# Designing a minibinder for a hemerythrin-like protein

The target is a hemerythrin-like domain-containing protein from Bdellovibrionota.

Target sequence: MSDNLKPFEWTESLTLGVSSMDQQHHQLVDLINKLVDELNKGEPSNIKKQFDTLCQFVVKHFSDEENLMQSEGFPGIETHKVIHKQLLEKVGTFASSIENGNLDKNGLMSFLTMWLKSHIMGIDKKYSEHINGKKGAA

Starting binder sequence: MKSLLEYMIELRSLIAGDADFKEVERVFKIIYKNFRDDSFNKAMYEYAEMLYLFYYRLWLKHQ

The predicted pose of the binder on its target:
């Protein structure tokens, strides 16, 4: 049951139409799926290494997203920054679970899956509408 | 009944769009009522609660 984590599958509903962010979202999915593979193999040091790699990319992605929002004048950037910080805090609790040997693998994957979908479709959609609305308003 | 994912999309969209607090509160109350005891999605529920408390505190500062 819990030993067969399924990979995250990209769907067209996740495409924002902002090329640089769409590319990074694909990279996030790839890194999540590498973590799925390591979780299914069960080697603790490899799980930690891949989890740390994913987290490093998330930090970079959030920074790039915030820079894009700032350069485009998105009025919701300060709220996004707080939402990003709160995610990193929550992700930190999973890092502790990995170090302590008590990781809830199914809980981590459920969280990452729902987080990524709701982040893109709920939050990132707002800045993509702002950027694309500028194009339509012209 | 919408899924937890659908409510999370709505909650996060409302917060990102600087929606009126009562709309955010309405959505979070649904999440609280229906998913607070969902052990499978415990981490996502806790994240929703963190987001709600952030927005609630922001709303209080503007009262």
């Amino acid at each position: 049951m819990s030993d067969n984590l399924k990979p995250f599958e990209w769907t067209e509903s996740l495409t924002l139409g902002v090329s640089s962010m769409d590319q990074q979202h694909h990279q996030l999915v790839d890194l999540i799926n590498k973590l799925v593979d390591e979780l299914n193999k069960g080697e603790p040091s490899n799980i930690k290494k891949q989890f740390d790699t994913l987290c490093q990319f998330v930090v970079k992605h959030f920074s790039d997203e915030e820079n894009l929002m700032q350069s485009e004048g998105f009025p919701g950037i300060e709220t996004h920054k707080v939402i990003h910080k709160q995610l990193l805090e929550k992700v930190g609790t999973f890092a502790s679970s990995i170090e302590n040997g008590n990781l809830d693998k199914n809980g981590l994957m459920s969280f990452l899956t729902m987080w990524l979908k709701s982040h893109i479709m709920g939050i990132d959609k707002k800045y993509s509408e702002h950027i694309n609305g500028k194009k339509g308003a012209a | 009944m919408k899924s937890l994912l659908e409510y999370m999309i709505e909650l996060r969209s409302l917060i990102a769009g600087d929606a009126d607090f009562k709309e955010v509160e309405r959505v979070f109350k649904i999440i609280y009522k229906n998913f607070r005891d969902d052990s499978f999605n415990k981490a996502m529920y806790e994240y929703a609660e963190m987001l709600y408390l952030f927005y609630y505190r922001l709303w209080l500062k503007h009262q």

All structures and binding changes described here are computed predictions, not measurements.

1. The first variant changes the binder's Glu46 to Ala. In the starting design, our first incumbent, this glutamate on helix 3 forms a salt bridge with the target's Lys90. Introducing the substitution decreases predicted affinity, and the binder can no longer be placed reliably. Alanine has neither the charge nor the reach to pair with a lysine, so losing the bridge is the likely cost.

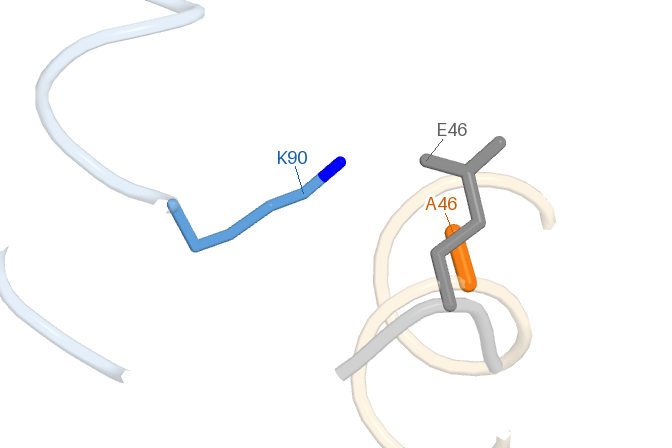
Glu46 to Ala beside Lys90, with the old side chain in gray, the new one in orange and target residues in blue. The close-ups each come from a single predicted structure, whose polar contacts are dashed; the description keeps to bonds found in a majority of the models.

2. Further along helix 3, the binder's Leu51 rests against the target's Ile83. With Leu51 to Phe applied, modelled binding is reduced. The binder's position becomes uncertain, leaving no trustworthy contacts to explain the result. A larger, wholly nonpolar side chain may simply be a poor match here.

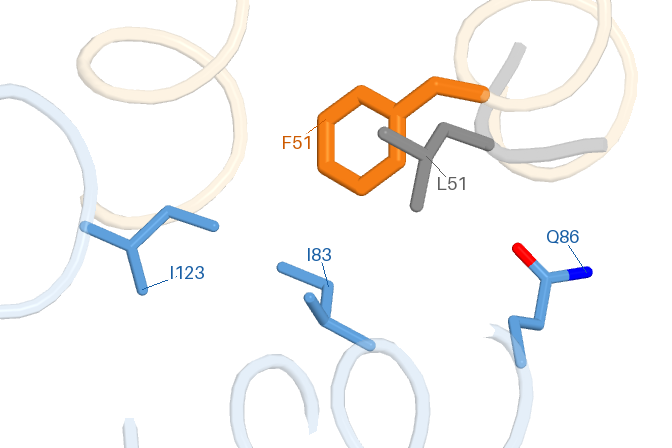
Leu51 to Phe, with the target's Ile83, Gln86 and Ile123.

3. Here Leu4 to Glu is examined, replacing a side chain on the binder's first helix that touches the target's Met114. Predicted binding is essentially unaffected, although the placement of this variant is unreliable. That tentatively suggests the position need not be hydrophobic. The incumbent stays.

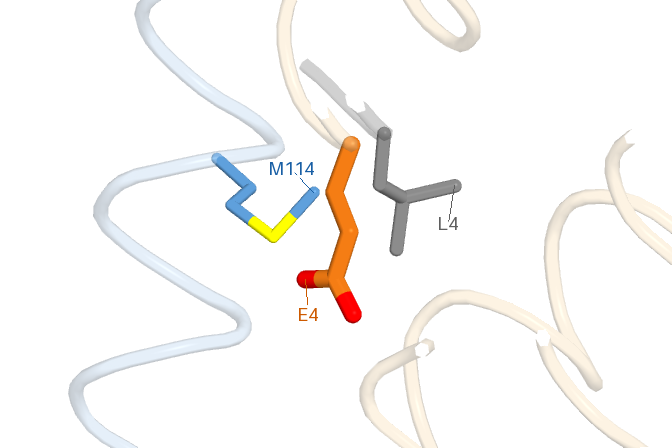
Leu4 to Glu, near the target's Met114.

4. The binder's Ala43, on helix 3, nestles against the target's Phe94 and Phe111. Computed affinity following Ala43 to Gln turns out about the same. Glutamine keeps both aromatic neighbours and reaches the target's Lys90 with a hydrogen bond. Elsewhere, the binder's Ala16 loses touch with Lys126, and its Tyr47 loses a hydrogen bond to the backbone of Ile83. Gains and losses may cancel, and alanine is kept.

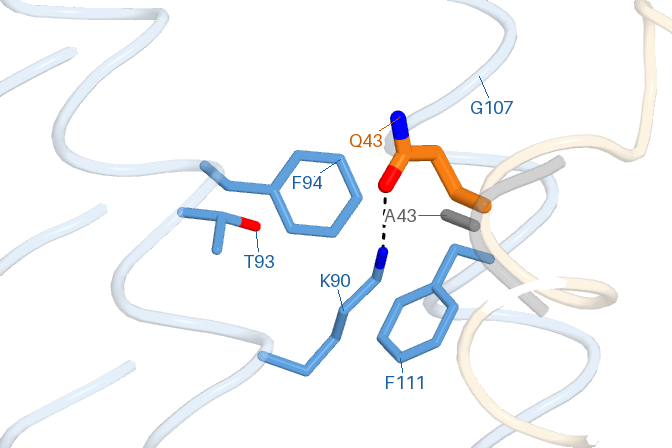
Ala43 to Gln, among target residues including Lys90, Phe94 and Phe111.

5. As for Leu4 to Gly, which removes the side chain lying against the target's Met114, the binder is predicted to end up binding worse. No dependable arrangement of the complex emerges. Since glutamate is tolerated here, the trouble may be glycine itself, which offers no side chain and tends to destabilize helices.

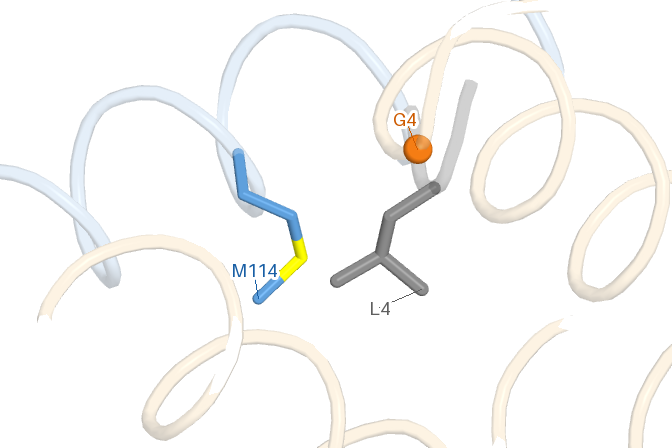
Leu4 to Gly, with the target's Met114.

6. On helix 1, the binder's Ser13 sits against the target's Gly122. Introducing Ser13 to Ala leaves predicted affinity about where it was. Alanine makes the same contact, while the binder's Ala16 slips away from Lys126. The serine hydroxyl seems to contribute little in this design, and the incumbent stands.

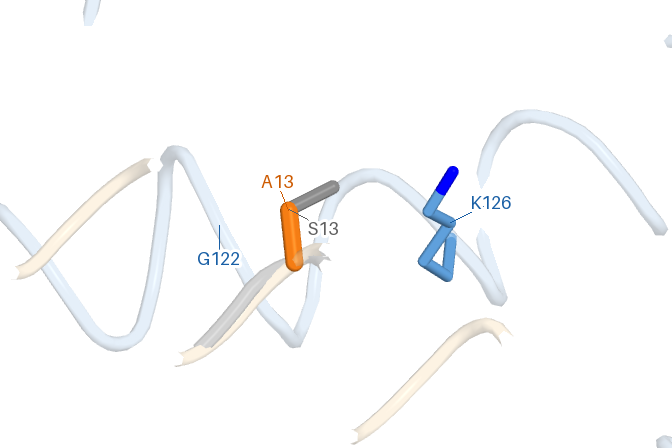
Ser13 to Ala, beside the target's Gly122 and Lys126.

7. One turn earlier, the binder's Ile9 lies across the target's Ser118 and Met121. With Ile9 to Asn applied, binding is expected to weaken. The model cannot settle on where the binder sits. A short polar amide is plausibly a poor replacement for the nonpolar surface that isoleucine presents to methionine.

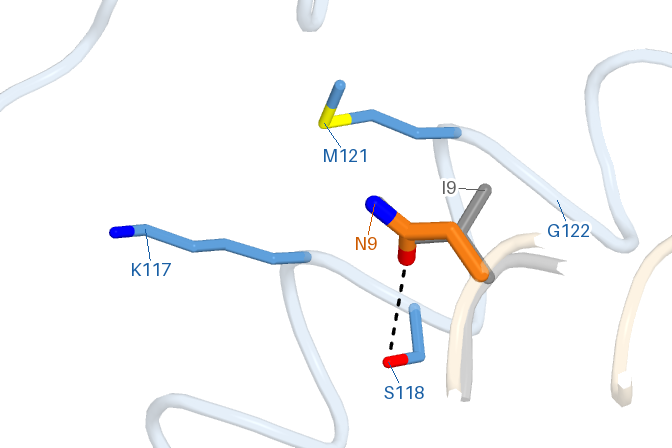
Ile9 to Asn, with the target's Lys117, Ser118, Met121 and Gly122.

8. The next substitution is Leu4 to Arg, again at the binder's contact with the target's Met114. Modelled binding is much the same, so leucine stays. Arginine only grazes Met114. The binder's Ser13 gains a hydrogen bond to Lys126, while its Arg12 loses one to the backbone of Trp115 and its Ala16 parts from Lys126. With either charge tolerated, position 4 may mainly need a side chain comfortable in a helix.

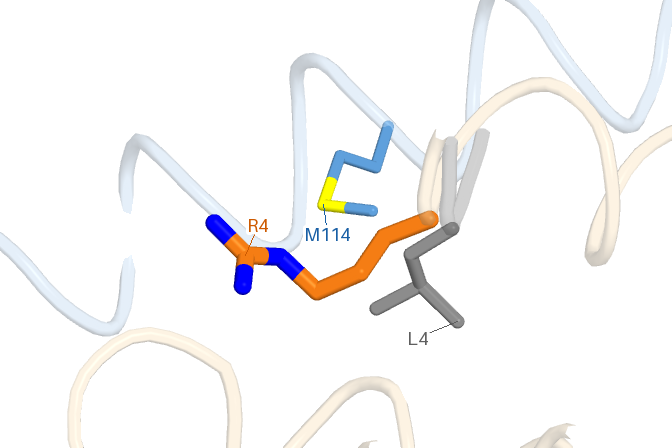
Leu4 to Arg, next to the target's Met114.

9. Ile9 to Leu swaps the binder residue facing the target's Ser118 and Met121 for its isomer. Predicted affinity turns out lower, and the binding geometry is too uncertain to read. Hydrophobicity alone is evidently not enough. The two side chains branch at different carbons, so shape may matter.

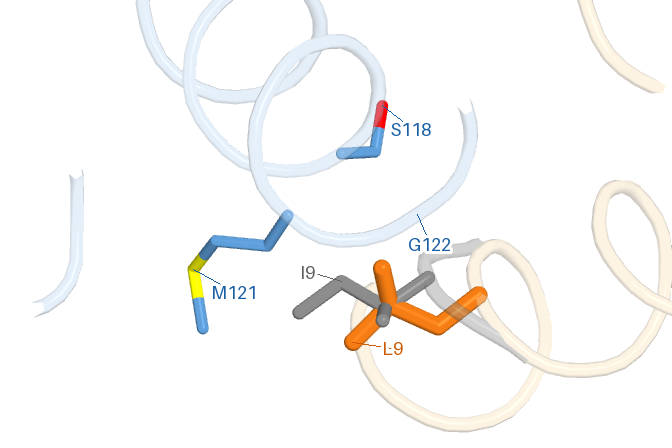
Ile9 to Leu, with the target's Ser118, Met121 and Gly122.

10. As for Ser13 to Trp, at the spot where the binder meets the target's Gly122, the variant is predicted to bind about as well as before. The large ring keeps that contact and spreads onto the target's Lys125, Lys126 and Glu129. These charged, flexible side chains probably offer little reward for being covered. Serine remains.

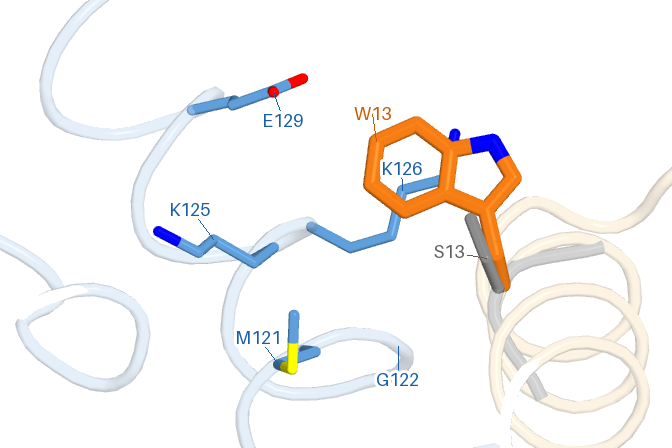
Ser13 to Trp, with target residues including Gly122, Lys125, Lys126 and Glu129.

11. Leu51 to Asn replaces the binder's nonpolar contact with the target's Ile83. Introducing it greatly increases predicted affinity. Asn51 hydrogen bonds to the target's Gln86 through both side chain and backbone, and the binder's Ser13 gains a hydrogen bond to Lys126. This site appears to reward a polar partner for Gln86, something neither leucine nor phenylalanine can supply with its side chain. The variant becomes the incumbent.

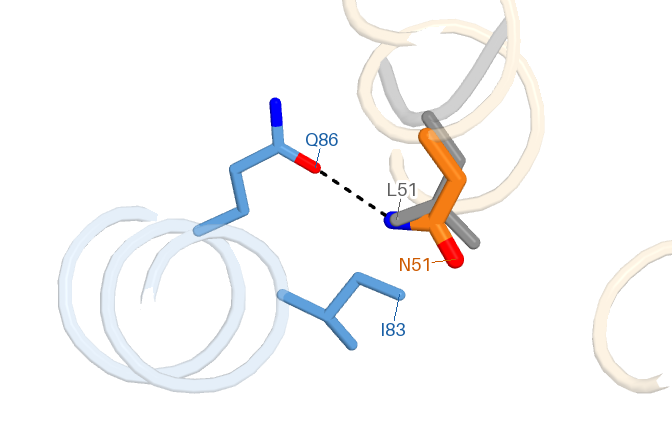
Leu51 to Asn, beside the target's Ile83 and Gln86.

12. The binder's Tyr47, on helix 3, contacts the target's Gln86, Leu87, Phe111 and Trp115, and hydrogen bonds to the backbone of Ile83. With Tyr47 to His applied, computed binding is sharply reduced. Histidine loses that bond and the contact with Trp115. The binder's Arg12 also loses its bond to the Trp115 backbone and its packing against His119. A smaller, more polar ring probably fills this largely hydrophobic pocket poorly.

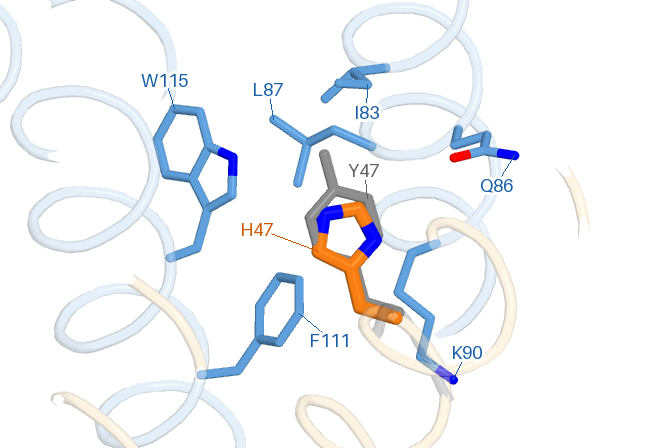
Tyr47 to His, among target residues including Ile83, Leu87, Phe111 and Trp115.

13. Here Met50 to Lys is examined. In the incumbent, this helix 3 methionine leans on the target's Gln86 and hydrogen bonds to it through the backbone. Predicted binding is greatly diminished. The binder adopts a different pose, in which Lys50 hydrogen bonds to the target's Ser63 and Asn67. A positive charge may be unwelcome at the original site, near the target's Lys90, but the new contacts cannot establish that.

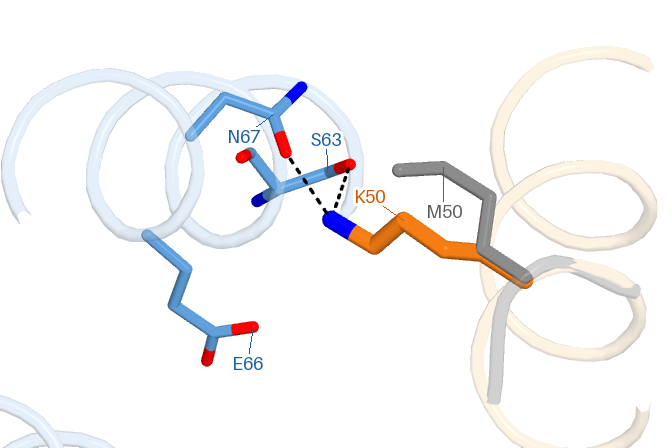
Met50 to Lys, with the old binder laid onto the new pose beside the target's Ser63, Glu66 and Asn67.

14. Tyr47 to Phe removes the binder hydroxyl that bonds to the target's Ile83 backbone, from a ring surrounded by Gln86, Leu87, Phe111 and Trp115. Modelled affinity turns out higher. Phenylalanine keeps those neighbours and also touches Lys90, although the binder's Arg12 loses its packing against Ser118 and its Asn51 loses the backbone bond to Gln86. Taken with histidine, this suggests the pocket values a full-sized nonpolar ring more than a hydrogen bond. Phe47 joins Asn51 in the new incumbent.

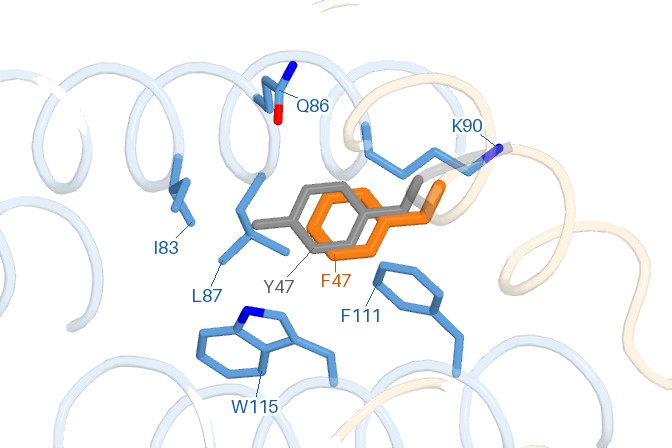
Tyr47 to Phe, with target residues including Gln86, Leu87, Lys90, Phe111 and Trp115.

15. On helix 1, the binder's Arg12 hydrogen bonds to the target's Ser118, His119 and Trp115 backbone, and rests against His119 and Ile123. As for Arg12 to Trp, the binder is predicted to end up binding worse. Tryptophan touches Ser118, His119 and Ile123 without any of those bonds, and the binder's Leu5 picks up Ser118. A bulky, rigid ring may sit awkwardly on this partly polar patch.

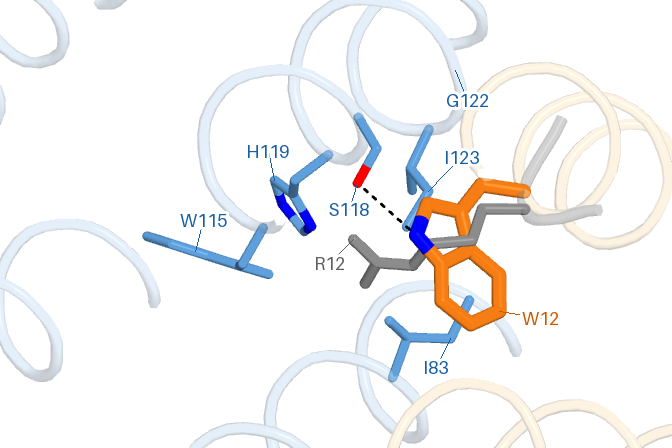
Arg12 to Trp, with target residues including Trp115, Ser118, His119 and Ile123.

16. The binder's Leu5, also on helix 1, lies against the target's Met114 and Lys117. Introducing Leu5 to Glu greatly decreases predicted affinity. Glutamate keeps both neighbours and adds a salt bridge to Lys117, and the binder's Met8, Arg12 and Phe54 gain contacts. However, its Phe40 leaves Asn106, Asn41 loses a hydrogen bond to Ser110, and Ala43 leaves Phe94. An exposed salt bridge probably cannot repay placing a charge beside Met114 and loosening the binder's loop.

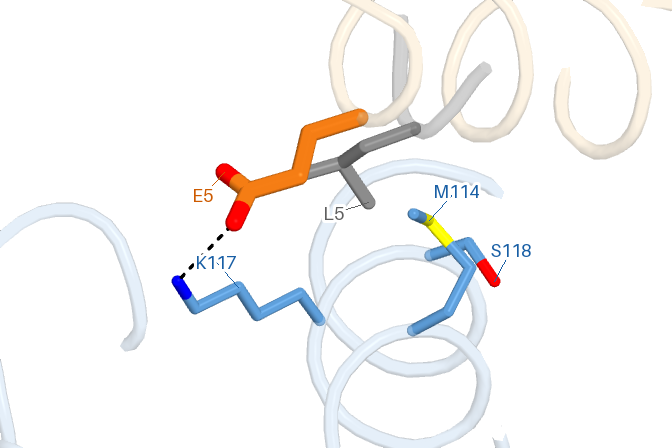
Leu5 to Glu, beside the target's Met114, Lys117 and Ser118.

17. Arg12 to Gln shortens and neutralizes the binder side chain that bonds to the target's Trp115, Ser118 and His119. With it applied, binding is predicted to be enhanced. Gln12 makes none of those hydrogen bonds and instead settles against Ser118, Gly122 and Ile123, while the binder's Asn51 gains contact with Ile83. Arginine's bonds therefore seem dispensable, and tryptophan's problem was more likely its bulk or nonpolar character. Gln12 is carried forward in the new incumbent.

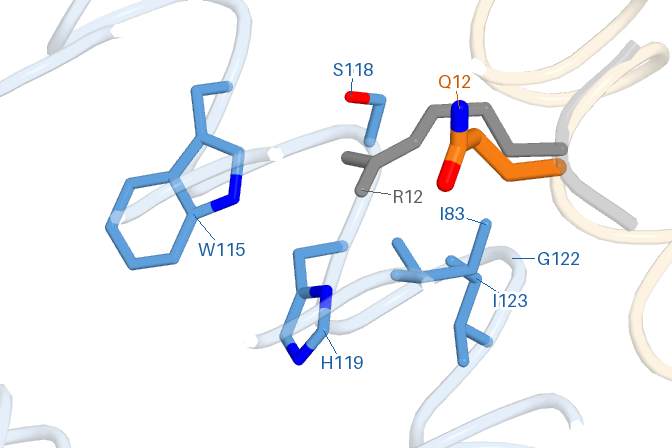
Arg12 to Gln, with target residues including Ser118, His119, Gly122 and Ile123.

18. Here Ile9 to Tyr is examined, at the binder's contact with the target's Ser118 and Met121. Computed binding is roughly unaffected. Tyrosine keeps Met121 and trades Ser118 for Gly122, while the binder's Gln12 loses touch with Ser118 and Gly122. The contacts do not explain why tyrosine is tolerated in this incumbent when leucine was not in the starting design. Isoleucine stays.

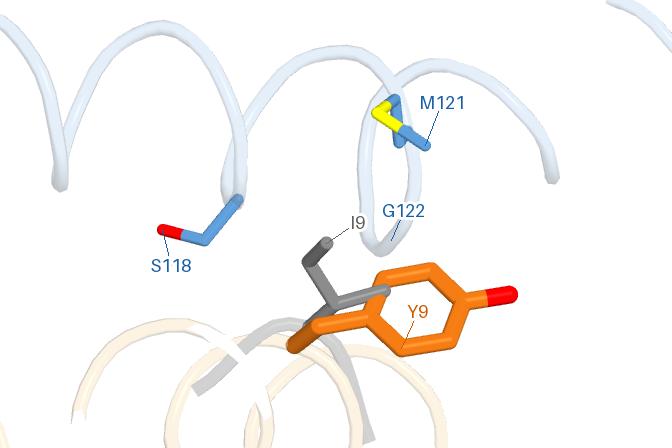
Ile9 to Tyr, with the target's Ser118, Met121 and Gly122.

19. The binder's Asn51 now touches the target's Ile83 and hydrogen bonds to Gln86. Predicted affinity following Asn51 to His turns out about the same. Histidine preserves both interactions. The binder's Leu5 reaches Ser118, and its Gln12 gains a hydrogen bond to Ser118 but leaves Gly122. A ring is thus acceptable here, which suggests that phenylalanine lacked polarity more than room. Asparagine is retained.

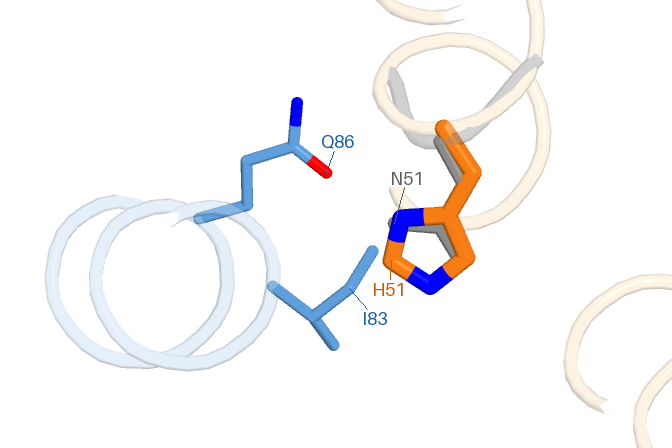
Asn51 to His, beside the target's Ile83 and Gln86.

The best design combines Arg12 to Gln, Tyr47 to Phe and Leu51 to Asn. It is predicted to bind far better than the starting design, with a confidently modelled interface.

Final binder sequence: MKSLLEYMIELQSLIAGDADFKEVERVFKIIYKNFRDDSFNKAMYEFAEMNYLFYYRLWLKHQ

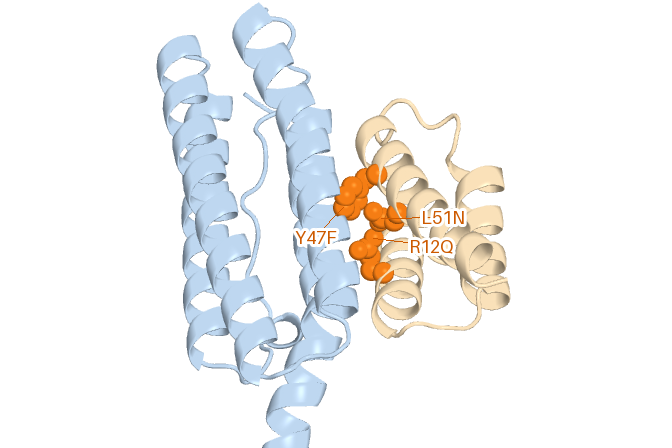
The whole final complex, with the target in pale blue, the binder in pale orange and the side chains that differ from the start as orange spheres.

What does this target want from a binder? On binder helix 3, the predictions favor a nonpolar aromatic ring at position 47, against the target's Leu87, Phe111 and Trp115. They also favor a polar residue at 51, asparagine or histidine, that can hydrogen bond to Gln86. Glutamate at 46 pairs with Lys90, and methionine at 50 lies along Gln86 and Glu89. The binder's Phe40, Asn41, Met44 and Phe54 complete this side of the interface, though none is varied here.

On binder helix 1, the predictions favor leucine at 5 against the target's Met114 and Lys117, isoleucine or tyrosine at 9 against Met121, and a modest, neutral glutamine at 12 against Ser118 and Ile123. Positions 4, 13 and 43 look more forgiving, though no substitution there brings a clear gain.

The predictions argue against glycine at 4, glutamate at 5, asparagine or leucine at 9, tryptophan at 12, alanine at 46, histidine at 47, lysine at 50 and nonpolar side chains at 51. Overall, they favor matching each patch's shape and polarity over collecting hydrogen bonds and salt bridges.